Mutations in a nanobody designed against a TonB C-terminal domain

The target was a TonB C-terminal domain-containing protein from Bacteria candidate phyla.

Target sequence: MLAPSAGAGVTAAGPGGGDGGVPAEFGPYLAGFRQRIQESLTYPLAARRRGLGGIVQLEVELLPSGKVASVVVRGSSSHAVLDQAALDTVTRLQPAPFPPGVPPRPLKVRVPIVFELK

Starting nanobody, numbered sequentially rather than by an antibody scheme: DVQLVESGGGLVQPGGSLRLSCAASGFTISTYDMGWFRQAPGKEREFIGAIGAIGGIKYYAISERGRFTISRDNSKNTLYLQMNSLRPEDTAVYYCAAREPSSRAAIYPSDYDYWGQGTLVTVSS

Predicted structure:
């Protein structure tokens, strides 16, 4: 069994546009963004062995190109190894450009990353 | 031989601004992960933020919440820390640090191989 089913996830903010001031037209884009994070997320072995879990609250700045320009840790999981794993995941993400029909300017998104054992 | 020299520290009033510089020699800063740390008296070195070599992605500790901005000028081989809305709690020795690039984020002092000697920032009326 591959480790992705045992680990970590991105908690969905509601797709109805109430995402901390994020315009509703970004809903499908943000759902895809969160899914790409989910698919890349890996539970660190050291944390898994010690039974560590928690939530890392990130604020991610996205450019219209889809590039991550900056990341702020808004809330620590209280475990540095989990905070680092969340940062690593987001900073390595492949860009996906904004779709047509949305404002072509930087977007700040809250991304709660949850590490939970089984 | 890699050297990092911080400058721009000094005495500033609360609410004021400072820009710290970190002049690098012995390597090209665009090819290294670069970070800023600070150490208040009696405390451990605290991560402020960093800029990655690849892609130039910036990341910051929560405690800075938009008051501090990292930038670099590759033509001057210099890293900057712009600090705004300074508070007495920002009083510390500020250090710049460097390491060879990695795909892992570098948020601990032990992640960095090279350090400057620091520049003192005092925020007091």
């Amino acid at each position: 069994m591959l480790a992705p089913s045992a680990g970590a996830g991105v908690t969905a903010a509601g797709p109805g546009g109430g995402d901390g001031g994020v315009p509703a037209e970004f809903g499908p884009y943000l759902a895809g963004f969160r899914q790409r994070i989910q698919e890349s997320l890996t539970y660190p072995l050291a944390a898994r062995r010690r039974g560590l879990g928690g939530i890392v609250q990130l604020e991610v700045e996205l450019l219209p190109s889809g590039k991550v320009a900056s990341v702020v840790v808004r809330g620590s999981s209280s475990h540095a190894v989990l905070d680092q794993a969340a940062l690593d995941t987001v900073t390595r993400l492949q860009p996906a450009p904004f779709p047509p029909g949305v404002p072509p300017r930087p977007l700040k998104v809250r991304v709660p990353i949850v590490f939970e054992l089984k | 031989d890699v050297q990092l020299v911080e400058s721009g520290g000094g005495l500033v009033q609360p609410g004021g601004s400072l820009r710290l510089s970190c002049a690098a020699s012995g390597f090209t800063i665009s090819t290294y992960d670069m970070g800023w740390f600070r150490q208040a008296p009696g405390k451990e070195r605290e991560f402020i933020g960093a800029i990655g070599a690849i892609g130039g992605i910036k990341y910051y500790a929560i405690s800075e919440r938009g008051r501090f901005t990292i930038s670099r000028d590759n033509s001057k081989n210099t890293l900057y820390l712009q600090m705004n809305s300074l508070r007495p709690e920002d009083t510390a020795v500020y250090y710049c640090a460097a390491r060879e690039p990695s795909s892992r984020a570098a948020i601990y002092p032990s992640d960095y191989d090279y350090w400057g000697q620091g520049t003192l920032v005092t925020v007091s009326s």

All structures and changes in binding were computational predictions, and none was measured in the laboratory.

The first variant carried A105L in the binder's CDR3, where the alanine lay against target L87 and made backbone hydrogen bonds to target Q84 and D88. Its affinity was estimated to be lower than that of the starting design, which remained the running best. The leucine could not be placed reliably. Because the backbone here ran close to the target helix, there was probably little room for a larger side chain.

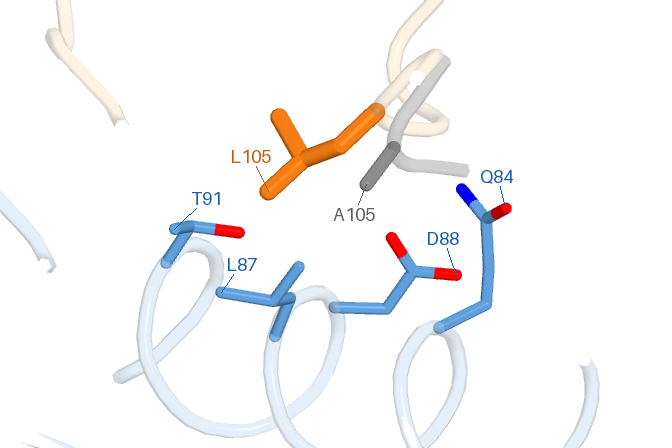
Binder mutation A105L, with the old side chain in gray, the new one in orange, and target Q84, L87, D88 and T91 in blue. In every panel, a dashed line is a polar contact in that particular model; the discussion ignores those that don't recur across predictions.

Y108L replaced a CDR3 tyrosine that rested on target A80 and hydrogen-bonded to its backbone. The predicted outcome was an improvement in binding, and the variant became the running best. Leucine gave up the hydrogen bond but stayed against A80. Binder I107 gained contact with target A80 and Q84, binder D111 formed a hydrogen bond to Q84, and binder R65 no longer sat near the like-charged target R74. The smaller nonpolar side chain may have let the loop settle more closely on the helix.

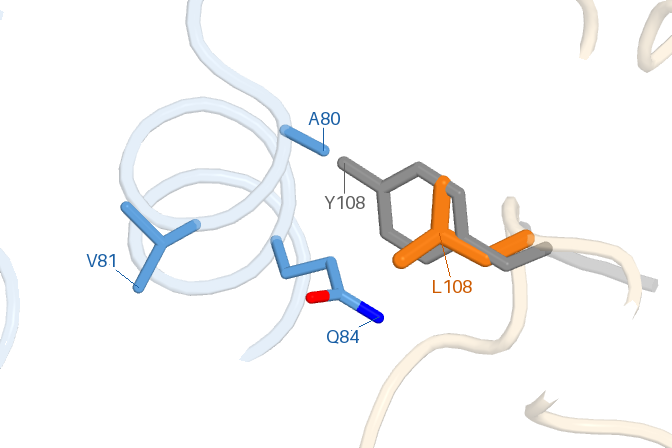
Binder mutation Y108L beside target A80, V81 and Q84.

Y59H altered a CDR2 tyrosine that lay across target V71 and L87, spanning a strand and the helix. This variant was predicted to associate with the target less readily than the running best and was set aside. Histidine touched the same residues, although the salt bridge between binder R104 and target D88 disappeared. A smaller, more polar ring was plausibly a poorer cover for this hydrophobic patch.

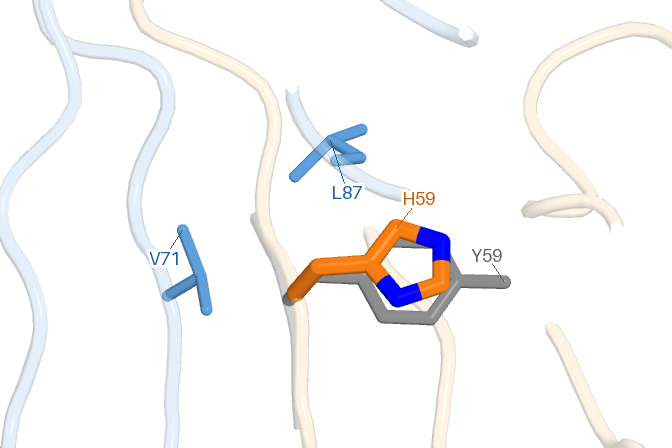
Binder mutation Y59H with target V71 and L87.

I107N changed a CDR3 isoleucine that contacted target A80 and Q84. The prediction was a large impairment of binding, and isoleucine was retained. No dependable bound arrangement emerged for the asparagine. A polar amide is costly to bury without hydrogen-bond partners, so the result suggested that this spot on the helix called for a nonpolar side chain.

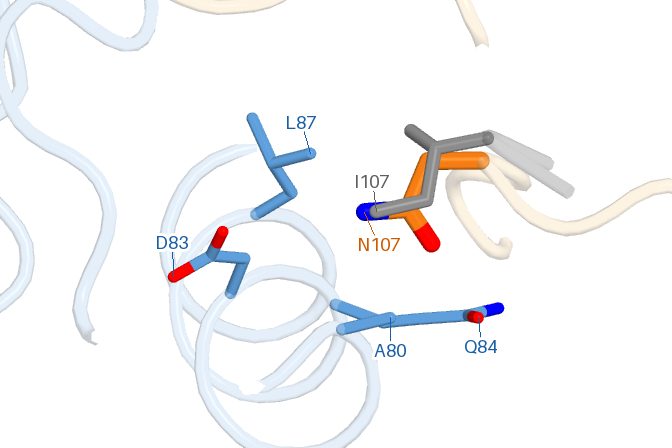
Binder mutation I107N among target A80, D83, Q84 and L87.

K58M replaced a CDR2 lysine whose backbone hydrogen-bonded to that of target A69 and V71, as neighboring strands do in a sheet. Taken on its own, the mutation appeared to disfavor predicted binding and was not kept. Methionine preserved the backbone pairing, while binder I62 lost its contact with target R74. These contacts did not clearly explain the decline, but the side chain seemed to matter even where the hydrogen bonds came from the backbone.

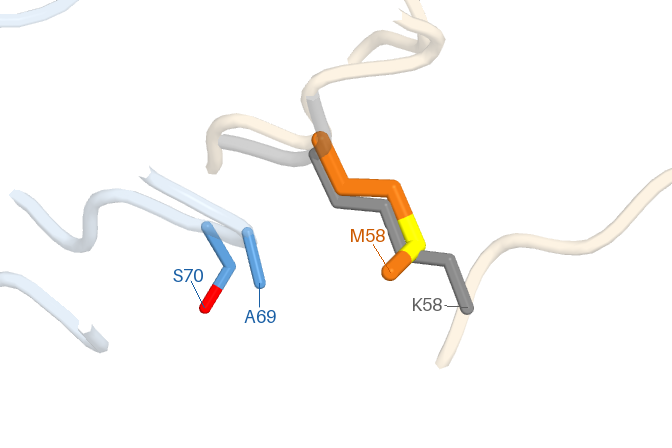
Binder mutation K58M alongside target A69 and S70.

R104Y+L108Y replaced the CDR3 arginine that formed a salt bridge with target D88 and returned the leucine on target A80 to tyrosine. The running best was expected to be the better binder by a wide margin, so neither mutation went forward. The modelled positions of both tyrosines were uncertain. Undoing the favorable Y108L probably contributed, and the share due to R104Y could not be separated.

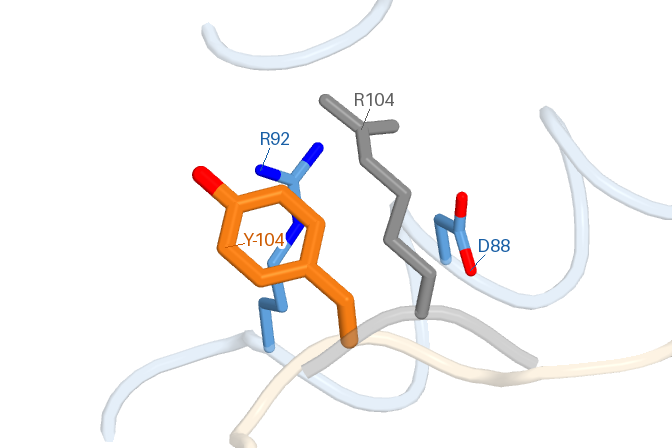
Binder mutation R104Y near target D88 and R92.

Y59F+R104Y removed the hydroxyl from the binder tyrosine covering target V71 and L87 and again replaced the arginine paired with target D88. Affinity was estimated to be lower than that of the running best, and the pair was dropped. F59 contacted target T91 instead of its former partners, Y104 only grazed target Q84, D88 and R92, and binder I107 lost touch with target A80. Either the rearranged hydrophobic packing or the loss of the arginine could have been responsible.

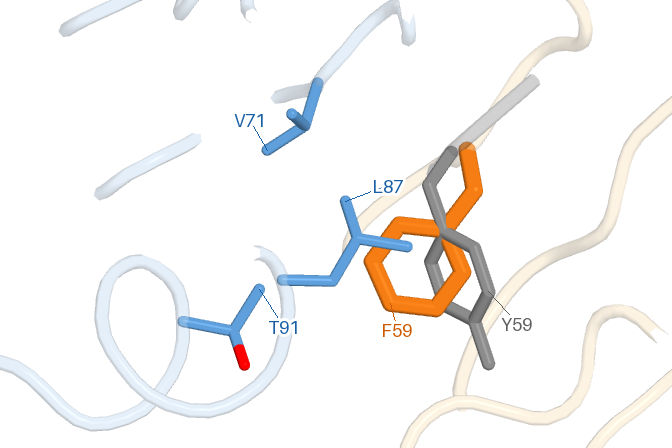
Binder mutation Y59F with target V71, L87 and T91.

A105P put proline in place of the binder alanine that touched target L87 and bonded through its backbone to target Q84 and D88. The computed outcome was a steep decline in binding, and the running best stood. The proline had no well-defined place at the interface. Proline lacks a backbone amide hydrogen and restricts the shape of a loop, so it probably disrupted the hydrogen bonding available to alanine.

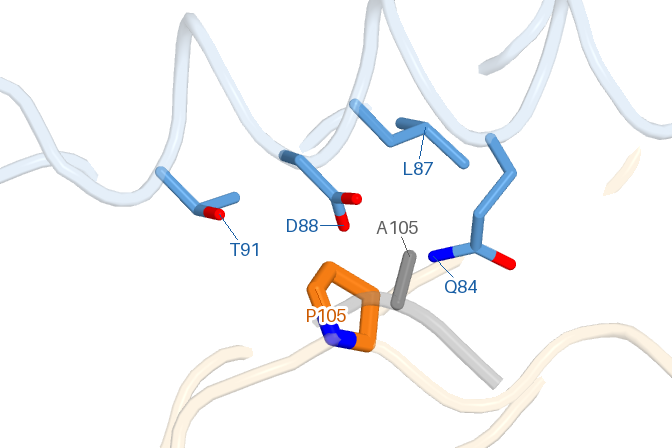
Binder mutation A105P facing target Q84, L87, D88 and T91.

A105N+L108Y changed the same alanine, next to target Q84, L87 and D88, together with the binder leucine on target A80. The variant was predicted to associate far less readily than the running best and was discarded. Neither new residue could be located with confidence. Crowding at position 105 would fit the leucine and proline results, but the accompanying return to Y108 prevented assigning the loss to asparagine alone.

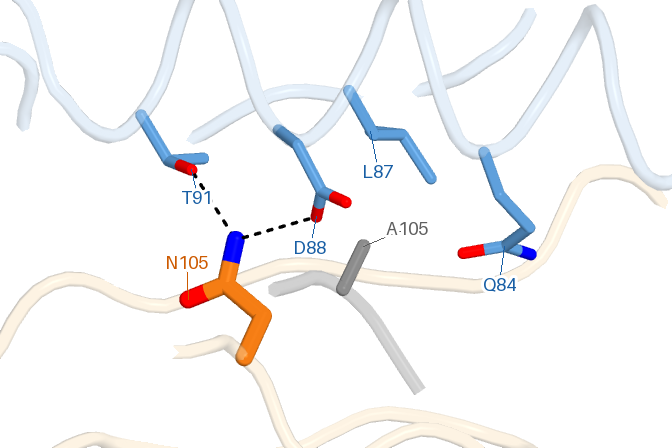
Binder mutation A105N with target Q84, L87, D88 and T91.

R104H+L108Y exchanged the binder arginine that bridged to target D88 and the leucine that met target A80. A large impairment of binding was predicted, and neither mutation was adopted. H104 made a hydrogen bond to D88 in place of the salt bridge, and Y108 still touched A80, but binder I107 came away from target A80 and Q84. Those I107 contacts had appeared with Y108L, which supported the idea that tyrosine at 108 hindered its neighbor's packing. The histidine's own effect remained unresolved.

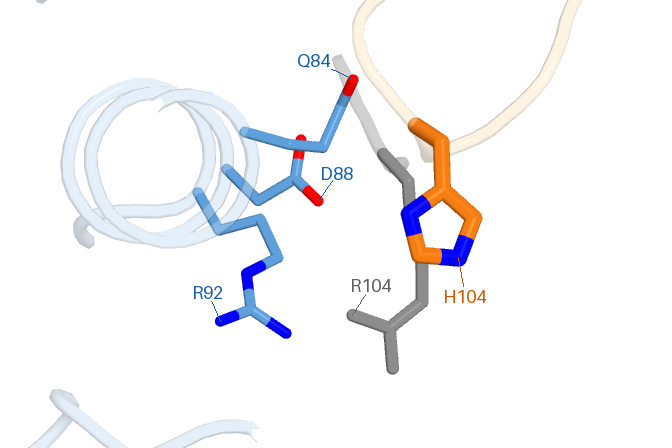
Binder mutation R104H beside target Q84, D88 and R92.

D111N converted the CDR3 aspartate that hydrogen-bonded to target Q84 into a neutral amide of similar size. By itself, the mutation appeared to disfavor modelled binding strongly, and it was not carried forward. The prediction offered no trustworthy placement for the asparagine, so contacts could not explain the size of the loss. Altered hydrogen-bond geometry at Q84 or within the loop was one possibility.

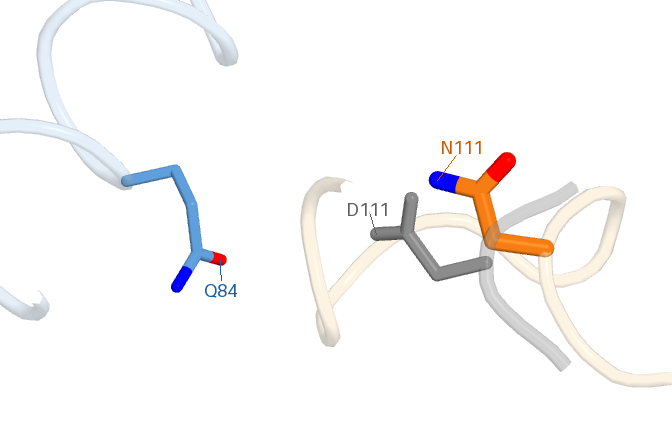
Binder mutation D111N with target Q84.

G55R added a long, positively charged side chain in CDR2, where glycine had only brushed target K67. The variant was expected to outperform the running best as a binder and took its place, now carrying G55R+Y108L. R55 hydrogen-bonded to the backbone of target T91 and lay against target R92. The arginine's reach probably extended the interface to the end of the helix, where exposed backbone carbonyls can accept hydrogen bonds.

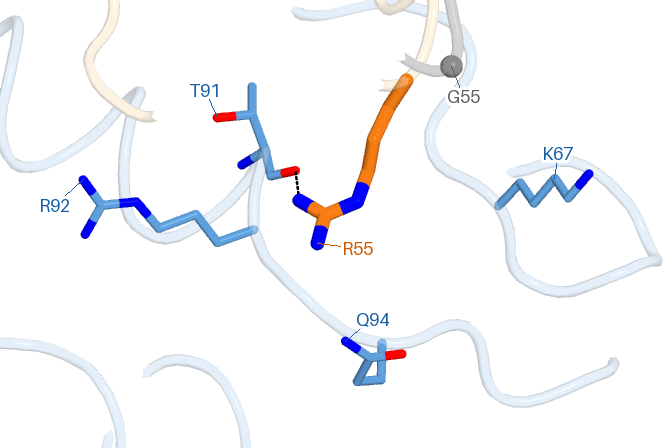
Binder mutation G55R among target K67, T91, R92 and Q94.

I54S+S103P changed a CDR2 isoleucine with no consistent target contact and a CDR3 serine that hydrogen-bonded to target R92 through both backbone and side chain. Estimated affinity was close to that of the running best, which was retained. S54 likewise found no lasting partner, and P103 only skimmed target D88 and R92. Binder R104 traded its salt bridge with D88 for a hydrogen bond to target Q84 and moved away from the like charge of R92. These gains and losses may have offset each other.

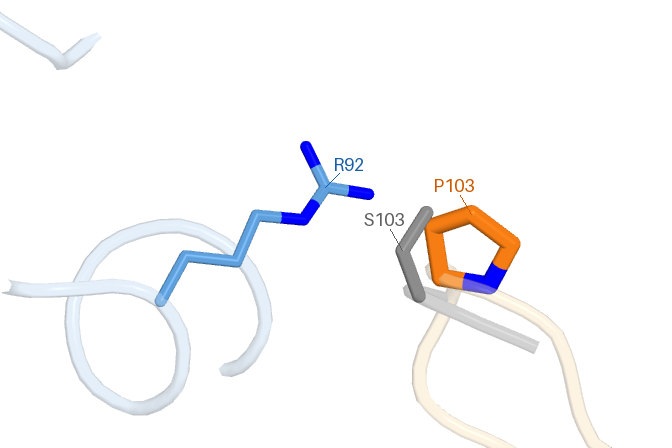
Binder mutation S103P next to target R92.

D111Q substituted a longer, neutral amide for the binder aspartate bonded to target Q84. The predicted outcome was essentially no change in binding, and the running best stayed as it was. Glutamine maintained the hydrogen bond to Q84, suggesting that a negative charge was not required. Its extra length may have allowed a geometry unavailable to asparagine, although D111N had been tested without G55R.

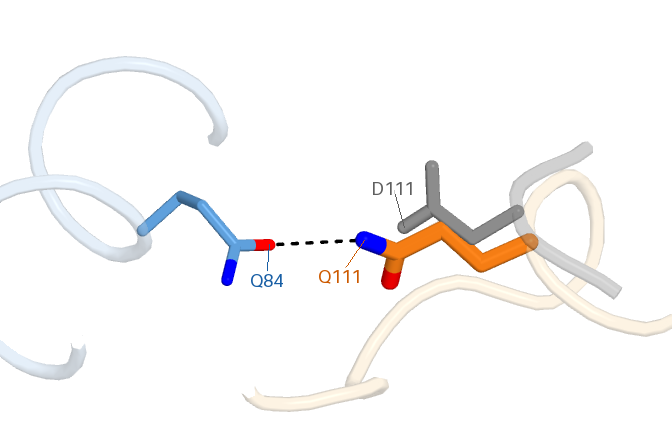
Binder mutation D111Q with target Q84.

I107L+D111Q combined the same replacement of the Q84-bonded aspartate with a change to binder I107, which in the running best contacted target D83, Q84 and L87. The variant was predicted to associate more readily and became the running best. L107 kept those contacts and added a backbone hydrogen bond to Q84, while Q111 also bonded to Q84. Elsewhere, the charge of binder R55 came close to that of target R92. Since D111Q alone had been neutral, the gain probably came from I107L, by itself or in concert with Q111. Leucine branches farther from the backbone than isoleucine and may have eased the loop's approach to Q84.

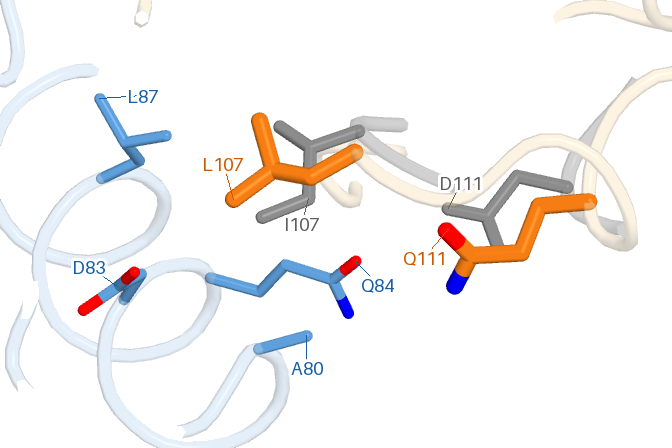
Binder mutations I107L+D111Q with target A80, D83, Q84 and L87.

The best design overall carried G55R+I107L+Y108L+D111Q. It was predicted to bind far better than the starting nanobody, and its interface was modelled with confidence.

Final sequence: DVQLVESGGGLVQPGGSLRLSCAASGFTISTYDMGWFRQAPGKEREFIGAIGAIRGIKYYAISERGRFTISRDNSKNTLYLQMNSLRPEDTAVYYCAAREPSSRAALLPSQYDYWGQGTLVTVSS

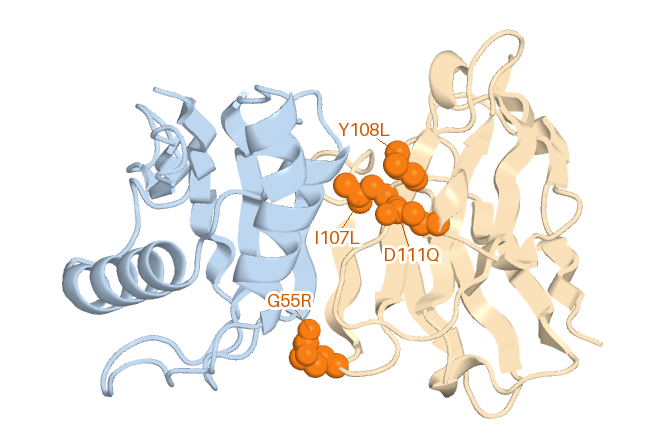
The whole final complex, with the target in pale blue, the binder in pale orange, and the side chains that differ from the start as orange spheres.

Taken together, the predictions favored a binder that engaged both the target strand from A69 to V73 and the helix from A80 to R92. Along the strand, binder K58 and framework Y60 supplied backbone pairing, with lysine preferred to methionine at 58. Binder I57 provided nonpolar contact with target V68 and T91, and tyrosine at 59 covered target V71 and L87. Arginine was preferred to glycine at binder position 55, where it reached the backbone of target T91 despite the nearby positive charge of R92.

Along the helix, the predictions favored a small alanine at binder position 105, with its backbone free to bond to target D88, and leucines at 107 and 108 against target A80, D83, Q84 and L87. Binder position 111 accepted aspartate or glutamine as a hydrogen-bond partner for Q84. Arginine remained the best-supported choice at binder position 104, although it was never replaced alone and its salt bridge was absent from the final design. The binder substitutions that the predictions argued against were a bulkier residue or proline at 105, asparagine at 107 or 111, tyrosine at 108, and histidine at 59.